# Side-chain swaps in a minibinder for a Mut7-C RNAse domain

The target is a Mut7-C RNAse domain-containing protein from Chloroflexota.

Target sequence: MKFLADSMLGSLAKWLRILGYDTLYFPNMEDSELARLAMKEGRVLLTRDQELARRKGLKALLIKSEKLQEQITQVFRELNLEKKNPFSRCPVCNTPLQPVDKEAVRGRVPAYVFETQDSFSICPGCQRIYWRGTHWQKMNETINHWIL

Starting binder: NREEEKEKIFREYESLYNEVVKEGAENMSSAQVRRFKERLEEIMERAKELGVDDSELAILFGWNPPDDLMIDLERLQ

Co-folded model of the target and the binder:
Amino acid sequence: MKFLADSMLGSLAKWLRILGYDTLYFPNMEDSELARLAMKEGRVLLTRDQELARRKGLKALLIKSEKLQEQITQVFRELNLEKKNPFSRCPVCNTPLQPVDKEAVRGRVPAYVFETQDSFSICPGCQRIYWRGTHWQKMNETINHWIL
Amino acid sequence: NREEEKEKIFREYESLYNEVVKEGAENMSSAQVRRFKERLEEIMERAKELGVDDSELAILFGWNPPDDLMIDLERLQ
């Protein structure tokens, strides 16, 4: 299942990407273009705008809460989603991540990180480098608690 | 809007992160390290003032957490 998030749902979009879901986010795109793109690519449009969610021919989910945890819970419950491949997709550009050799990231990450981390991933779309840092365990616990 | 403010904070963090990586630990003066630490603390405080929870902080910073960067900067002191 693929998503398109409207301008008010940037954090939700990033979290869905972290959870392994292809999620587009264009904060400056107008509603008519969002609807057209969602229909063209078979995406579920995530929105807090009731009028946009009701447009004919559009697969949409009206996001009821302002709170990120409740938004994630709603999306998983109402669309019957499963925890899939968390940490497999770039939260910034939506591209699937690839492993990268530690030596290839020398001088491209903070020195302490390079000294203490064994595994790195790279986004081939934006070249950002990721690792399992100090917040990694906390993010896993959060994911497990949010997805009932 | 709130999402725009979050994106601004993310861009400021990313700029700071790239400056630290590009400069390299061995080339930074004590004054540079202090300025980077102050900028990082301000970024983190603004994120908290927006009511961003810990999980959202990790997302805003692309799971490249500010704590790892702060540890790197502290080792230069």
């Amino acid at each position: 299942m693929k998503f398109l998030a409207d301008s008010m749902l940037g954090s939700l979009a990033k979290w869905l990407r972290i959870l392994g879901y292809d999620t587009l986010y264009f904060p400056n795109m107008e509603d008519s273009e969002l609807a057209r793109l969602a229909m063209k690519e078979g995406r579920v449009l995530l929105t807090r705008d009731q009028e946009l969610a009701r447009r004919k021919g559009l697969k949409a989910l009206l996001i009821k809460s302002e709170k990120l945890q409740e938004q994630i819970t709603q999306v998983f419950r109402e669309l019957n989603l499963e925890k899939k491949n968390p940490f497999s997709r770039c939260p910034v550009c939506n591209t699937p991540l690839q492993p990268v050799d530690k030596e290839a990231v020398r001088g491209r990450v903070p020195a302490y990180v390079f000294e203490t981390q064994d595994s790195f991933s790279i986004c081939p779309g934006c070249q950002r480098i990721y690792w399992r840092g100090t917040h990694w365990q906390k993010m896993n616990e959060t994911i497990n608690h949010w997805i009932l | 809007n709130r999402e725009e403010e979050k994106e601004k904070i993310f861009r400021e963090y990313e700029s700071l992160y790239n400056e630290v990586v590009k400069e390299g630990a061995e080339n930074m003066s004590s004054a540079q390290v202090r300025r980077f630490k102050e900028r990082l603390e301000e970024i983190m405080e603004r994120a908290k003032e927006l009511g961003v929870d810990d999980s959202e902080l990790a997302i805003l910073f692309g799971w490249n957490p500010p704590d790892d960067l702060m540890i790197d900067l502290e080792r230069l002191q």

All structures and outcomes here are computed predictions, plausible but untested by experiment.

## 1. D72W and R75A

Problem: After D72W and R75A, does the starting binder bind the target more or less avidly?

Solution: Less avidly, the model predicts. Binder D72 hydrogen-bonds to the backbone of target A111 and Y112, while binder R75 forms a salt bridge with target E115. Neither replacement finds a lasting contact, so lost polar pairing probably explains the decline. The starting design remains the incumbent, the best so far.

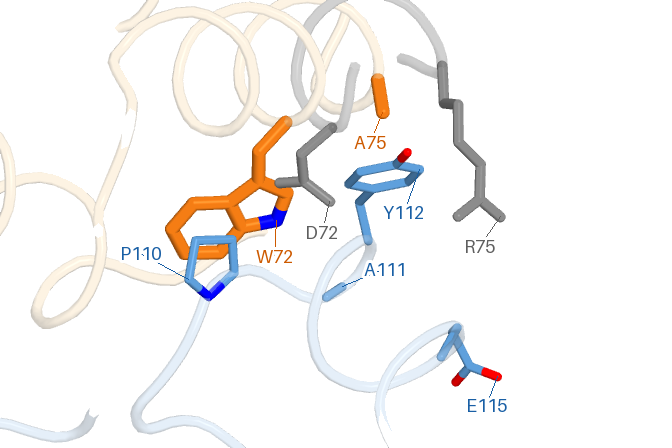
D72W and R75A near target A111, Y112 and E115, with old side chains gray, new ones orange and target residues blue. These views use one predicted model apiece and draw its polar contacts as dashes; only those that persist from model to model count as bonds in the text.

## 2. E3L, W63I and D72I

Problem: How would binding shift if the incumbent took on E3L, W63I and D72I?

Solution: It is predicted to weaken greatly. In the incumbent, E3 touches target M8, W63 nestles against target F87, L97, Y130 and M139, and D72 bonds to the target backbone. The variant cannot be placed reliably, so no new contacts reveal which swap matters.

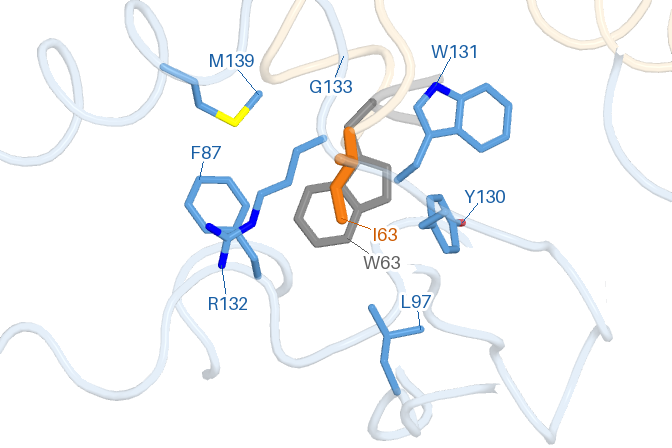
W63I beside target F87, L97, Y130 and M139.

## 3. E3M, V21L and W63L

Problem: Would E3M, V21L and W63L hurt the binder's grip?

Solution: Yes, predicted binding falls sharply. Besides changing positions 3 and 63 again, this variant enlarges binder V21, which rests against target R108, V109 and P110. Its docking is uncertain, perhaps because several patches are disturbed together.

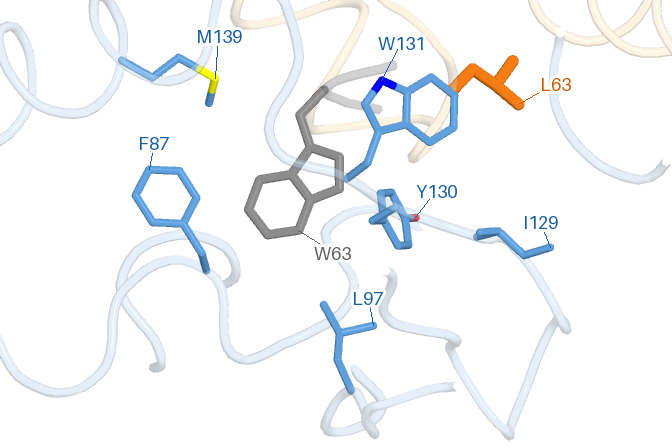
W63L, overlaid on the incumbent's pose, near target F87, Y130 and M139.

## 4. S55T and I71W

Problem: What is the call on S55T and I71W: keep, cut or indifferent?

Solution: Indifferent; modelled binding is about flat, and the incumbent stays. Binder position 55 trades target W146 for H135 and M139. Tryptophan at 71 meets target Y112 as isoleucine does, its larger surface finding no additional partner.

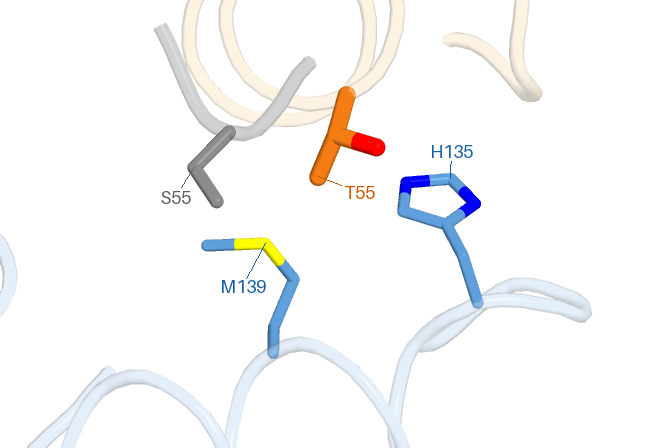
S55T near target H135 and M139, with the old binder overlaid on the new pose.

## 5. E14M and Y17I

Problem: Does the variant with E14M and Y17I retain less affinity than the incumbent?

Solution: Yes, it is predicted to retain less. In the binder's first helix, M14 still touches target R128 but cannot reproduce glutamate's salt bridge. Binder I17 loses tyrosine's packing against target P110 and W131. Both the charge and the ring plausibly matter.

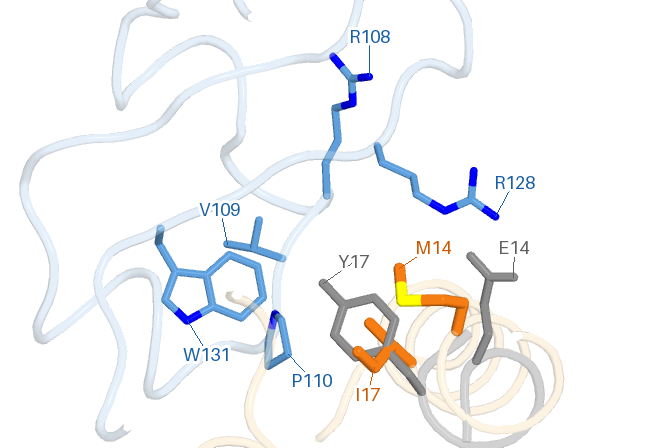
E14M and Y17I near target P110, R128 and W131.

## 6. E56I and D72I

Problem: After E56I and D72I, is binding more or less avid?

Solution: Less avid, by prediction. Binder I56 lies against target K14 and W15, and binder I72 against target P110 and Y112. Their hydrocarbon side chains cannot maintain the hydrogen bonds to target S11 and the A111 and Y112 backbone, and packing apparently fails to compensate.

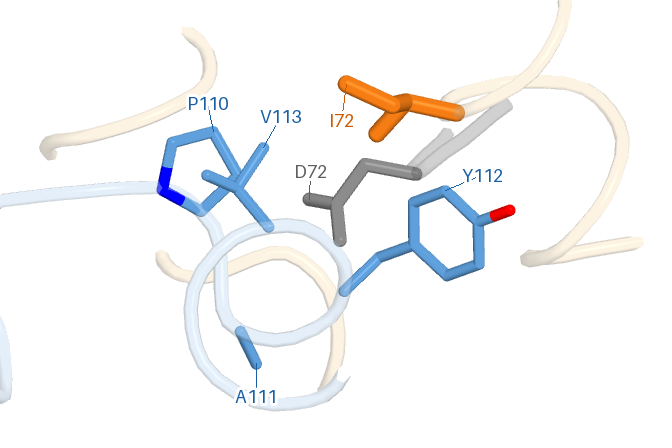
D72I beside target P110, A111 and Y112.

## 7. I59L and D72L

Problem: How would binding respond to I59L and D72L?

Solution: The model expects it to weaken. In the binder's third helix, L59 keeps target W15 and I18 but exchanges K14 for F87 and M139, and the binder shifts position. Binder L72 forfeits aspartate's bonds to the target backbone, a likely cost, though the rearrangement clouds the cause.

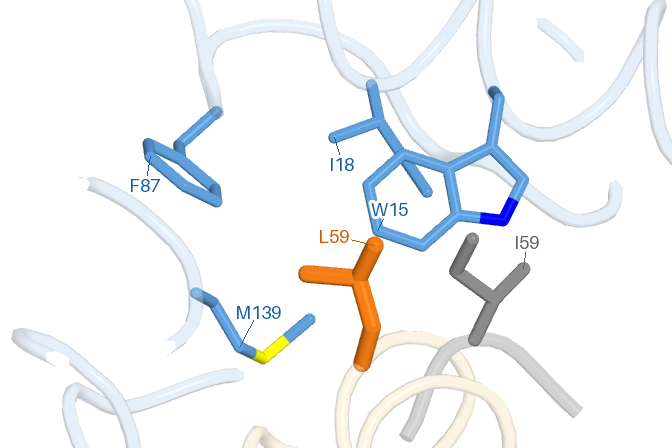
I59L among target W15, I18, F87 and M139, with the old binder overlaid on the new pose.

## 8. D67R and I71F

Problem: Would D67R and I71F loosen the binder's hold?

Solution: Yes, weaker binding is predicted. In the binder's fourth helix, R67 gains a hydrogen bond to target H135 but brings positive charge near target K138. Binder F71 only grazes target Y112, where isoleucine packs. Repulsion and poorer packing may outweigh the new bond.

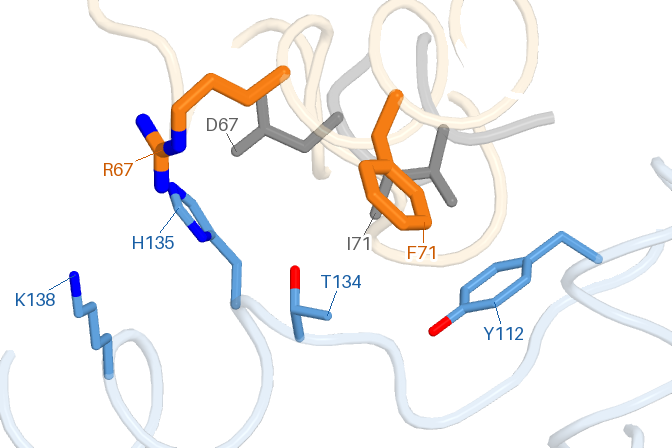
D67R and I71F near target Y112, H135 and K138.

## 9. E14Q and A58R

Problem: Keep, cut or indifferent on E14Q with A58R?

Solution: Cut; computed binding worsens. Glutamine at binder position 14 preserves glutamate's shape but loses the salt bridge to target R128. Binder R58 touches target H135 as well as M139, yet approaches target K138. Both swaps appear electrostatically unfavorable.

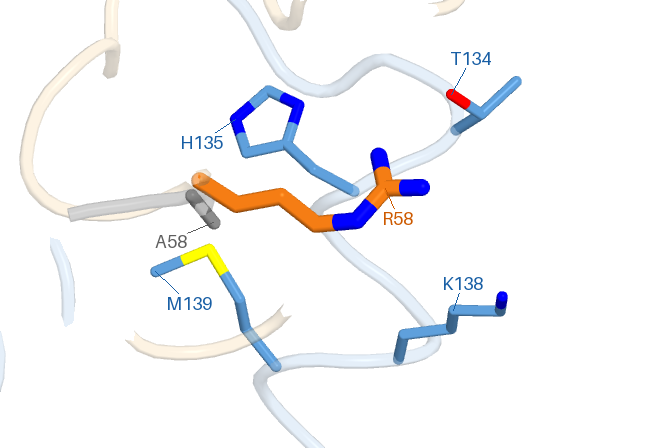
A58R beside target H135, K138 and M139.

## 10. E4R, G62P and W63I

Problem: Does the variant with E4R, G62P and W63I retain less affinity than the incumbent?

Solution: No, it is predicted to hold more, and all three swaps carry forward in a new incumbent. In the binder's loop, P62 packs against target P91, which glycine only skims. Binder I63 keeps just target Y130 from tryptophan's partners, and binder R4 merely brushes target N28. Proline may stiffen the loop in a useful shape. Since W63I also appears in variant 2, the accompanying swaps evidently matter.

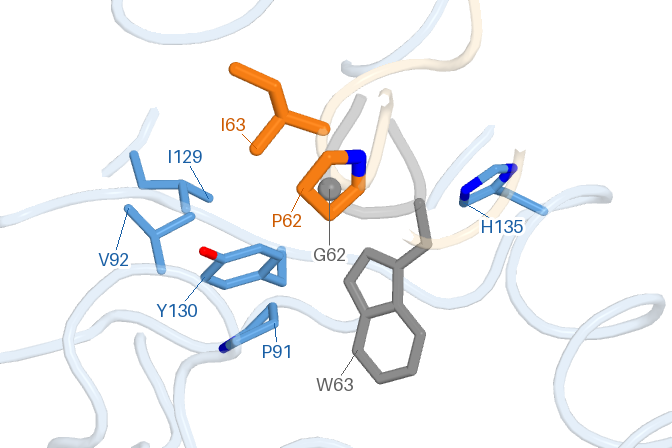
G62P and W63I near target P91 and Y130, with the old binder overlaid on the new pose.

## 11. M44K and I63F

Problem: After M44K and I63F, does the binder bind more or less avidly?

Solution: Less avidly, the model suggests. Binder position 44 has no stable target contact with either side chain. Binder F63 keeps target Y130 and adds a backbone hydrogen bond to target W131, while binder A58 loses target M139. These mixed changes do not clearly explain the decline.

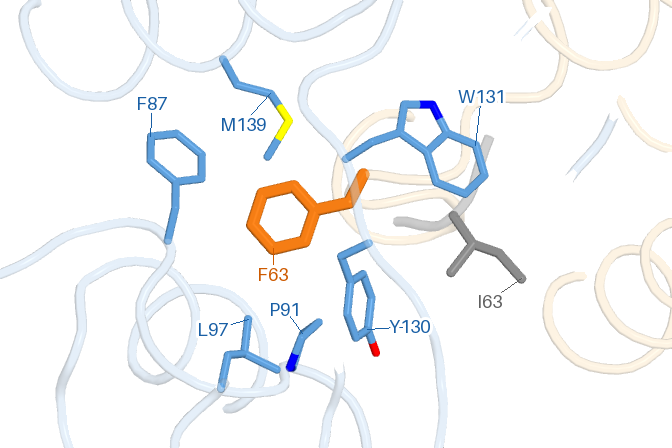
I63F near target Y130 and W131, with the old binder overlaid on the new pose.

## 12. R4I, R11K and A58S

Problem: How would binding shift with R4I, R11K and A58S?

Solution: It is expected to weaken. Binder positions 4 and 11 have little or no target contact. Binder S58 still meets target M139 but loses alanine's backbone hydrogen bond to target H135. Serine's polarity and lower helix propensity could contribute.

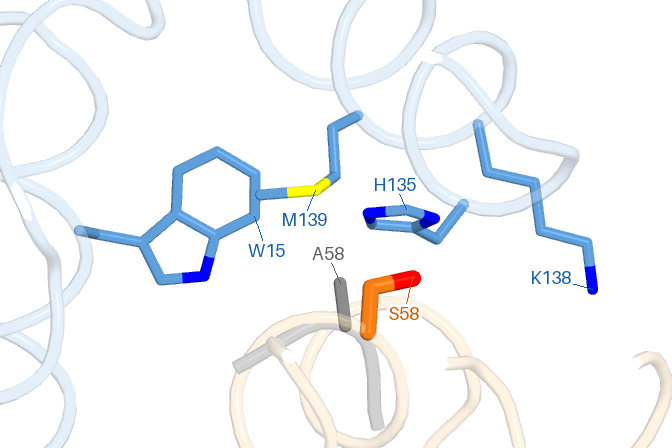
A58S near target W15, H135 and M139.

## 13. K6E and P62Q

Problem: Would K6E and P62Q hurt the binder's grip?

Solution: Yes, modelled binding weakens. Binder E6 loses lysine's hydrogen bond to target S11, and binder Q62 leaves target P91 for K14 and V92. Removing proline may also relax the loop. A restored bond from binder D68 to target W131 seems insufficient to compensate.

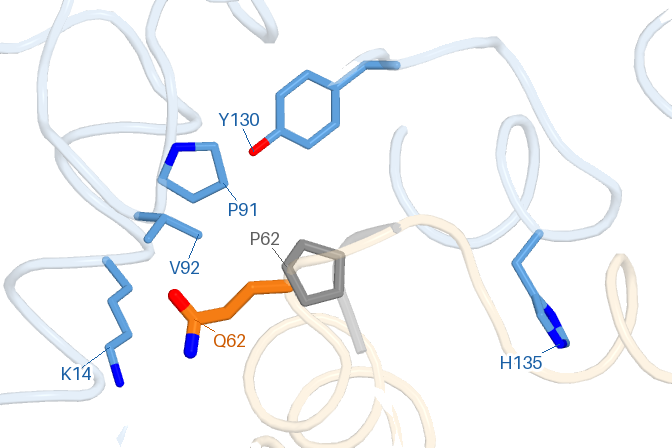
P62Q near target K14, P91 and V92.

## 14. V21R and E56M

Problem: What is the call on V21R and E56M: keep, cut or indifferent?

Solution: Cut; predicted binding worsens greatly. Compact binder V21 fits against target R108, V109 and P110, whereas the long, charged arginine scarcely engages that loop. Binder M56 reaches target W15, but the binder moves and its Y17 loses target W131. Disrupted packing along the first helix is a plausible cause.

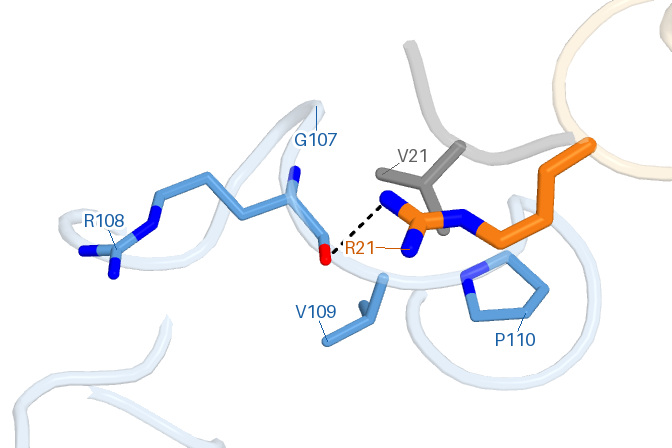
V21R beside target G107, R108, V109 and P110.

## 15. E3Q, F61K and D72F

Problem: Do E3Q, F61K and D72F leave less affinity than the incumbent has?

Solution: Yes, far less is predicted. The incumbent's E3 and D72 hydrogen-bond to the backbone of target S11 and Y112 respectively, and its F61 backbone bonds to target H135. No dependable arrangement emerges for the variant, so the damage cannot be assigned to one swap.

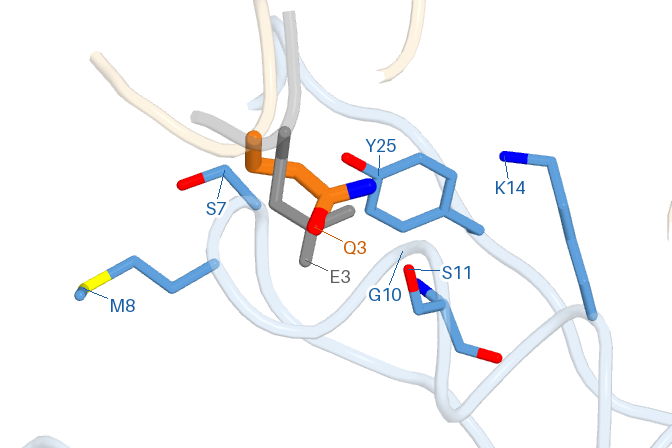
E3Q near target M8, G10 and S11.

## 16. Y17F and N64F

Problem: With Y17F and N64F, is the target bound more or less avidly?

Solution: Less avidly, according to the prediction. Binder F17 keeps target P110 but loses W131, while binder F64 touches target W131 as asparagine does. Tyrosine's hydroxyl may help seat its ring, although this pair does not isolate that effect.

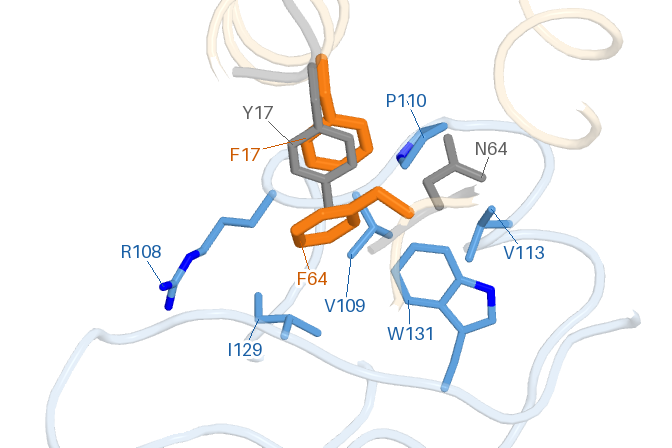
Y17F and N64F near target P110 and W131.

## 17. A58R and R75V

Problem: How would binding change if the binder took on A58R and R75V?

Solution: It is predicted to weaken severely. The incumbent's A58 sits against target H135 and M139, and its R75 against target Y112. The variant's placement is unreliable, so repulsion from target K138, suggested by variant 9, is only a guess.

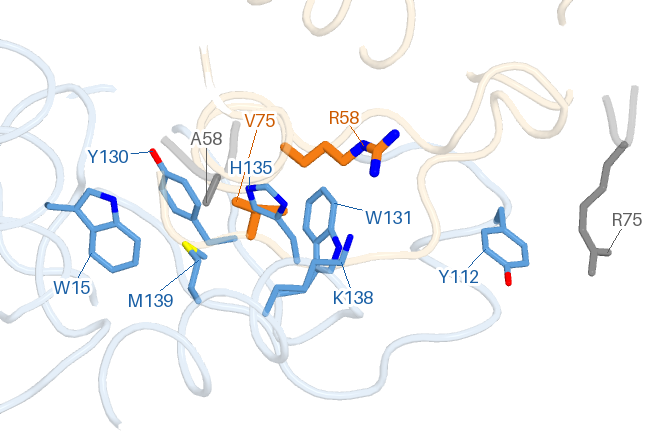
A58R and R75V, overlaid on the incumbent's pose, near target Y112, H135, K138 and M139.

## 18. E7Q, F10Y and I63Y

Problem: Would E7Q, F10Y and I63Y weaken the binder's hold?

Solution: Yes, computed binding declines. Binder Q7 loses the salt bridge to target K14, and binder Y10 moves from target V92 to K14. Binder Y63 reaches target F87 and P91 in addition to Y130, but that broader packing apparently cannot offset the losses.

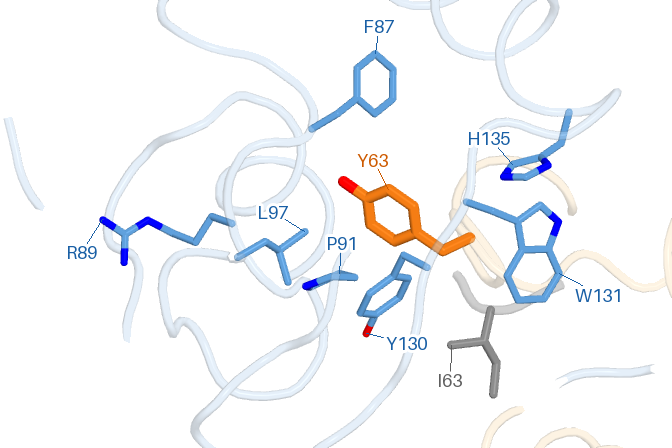
I63Y near target F87, P91 and Y130, with the old binder overlaid on the new pose.

## 19. I63M and N64G

Problem: Keep, cut or indifferent on I63M with N64G?

Solution: Keep; predicted binding improves greatly, making this the incumbent. Binder M63 lies against both R128 and Y130 of the target. Binder G64 gives up asparagine's contact with target W131 for a backbone hydrogen bond to target H135. Binder S55 and A58 gain packing against target W15, although binder P62 leaves target P91. Flexible methionine and glycine's backbone freedom may let the loop settle better, but neither swap can be credited alone.

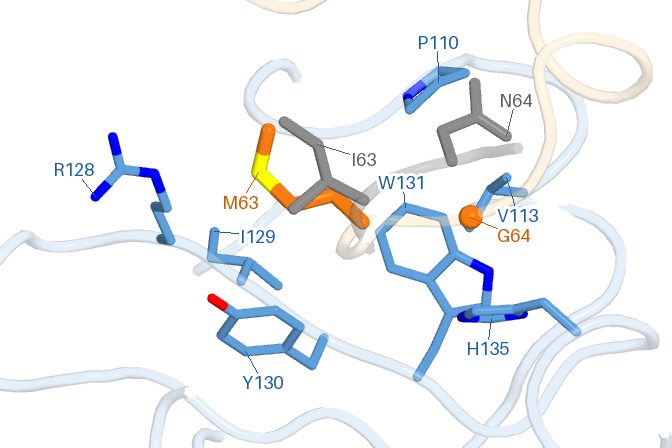
I63M and N64G near target R128, Y130, W131 and H135.

## What the target wants from a binder

Variant 19 is the best design overall. It differs from the start by E4R, G62P, W63M and N64G, and is predicted to bind far better.

Final binder: NREREKEKIFREYESLYNEVVKEGAENMSSAQVRRFKERLEEIMERAKELGVDDSELAILFPMGPPDDLMIDLERLQ

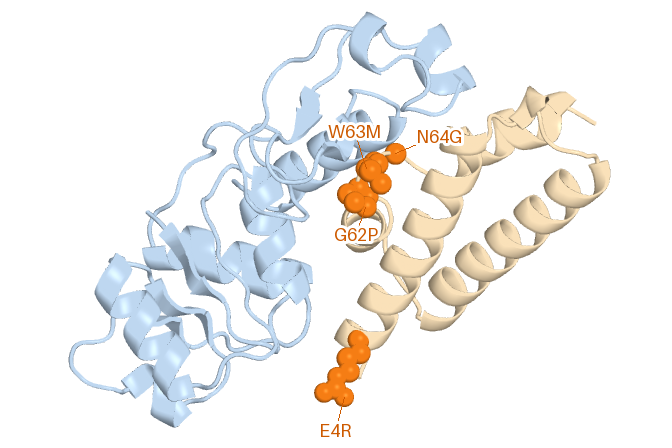
The final complex, with the target pale blue, the binder pale orange and side chains that differ from the start as orange spheres.

Along the binder's first helix, the predictions favor polar E3 and K6 at target S11, and acidic E7 and E14 opposite target K14 and R128. Packing comes from aromatic F10 at target V92, tyrosine 17 at target P110 and W131, and compact V21 at target R108 to P110.

In the third helix, they favor small S55 and A58 and hydrophobic I59 around target W15. The following binder loop fares best with proline at 62, methionine at 63 against target R128 and Y130, and glycine at 64 beside target H135. In the fourth helix, they favor hydrophobic I71 on target Y112, aspartate 72 at the backbone of target A111 and Y112, and basic R75 opposite target E115.

The predictions discourage replacing binder D72 with a hydrophobic residue, neutralizing salt bridges, placing arginine near target K138 and enlarging binder V21. Because the swaps come in groups, each of these preferences remains an inference.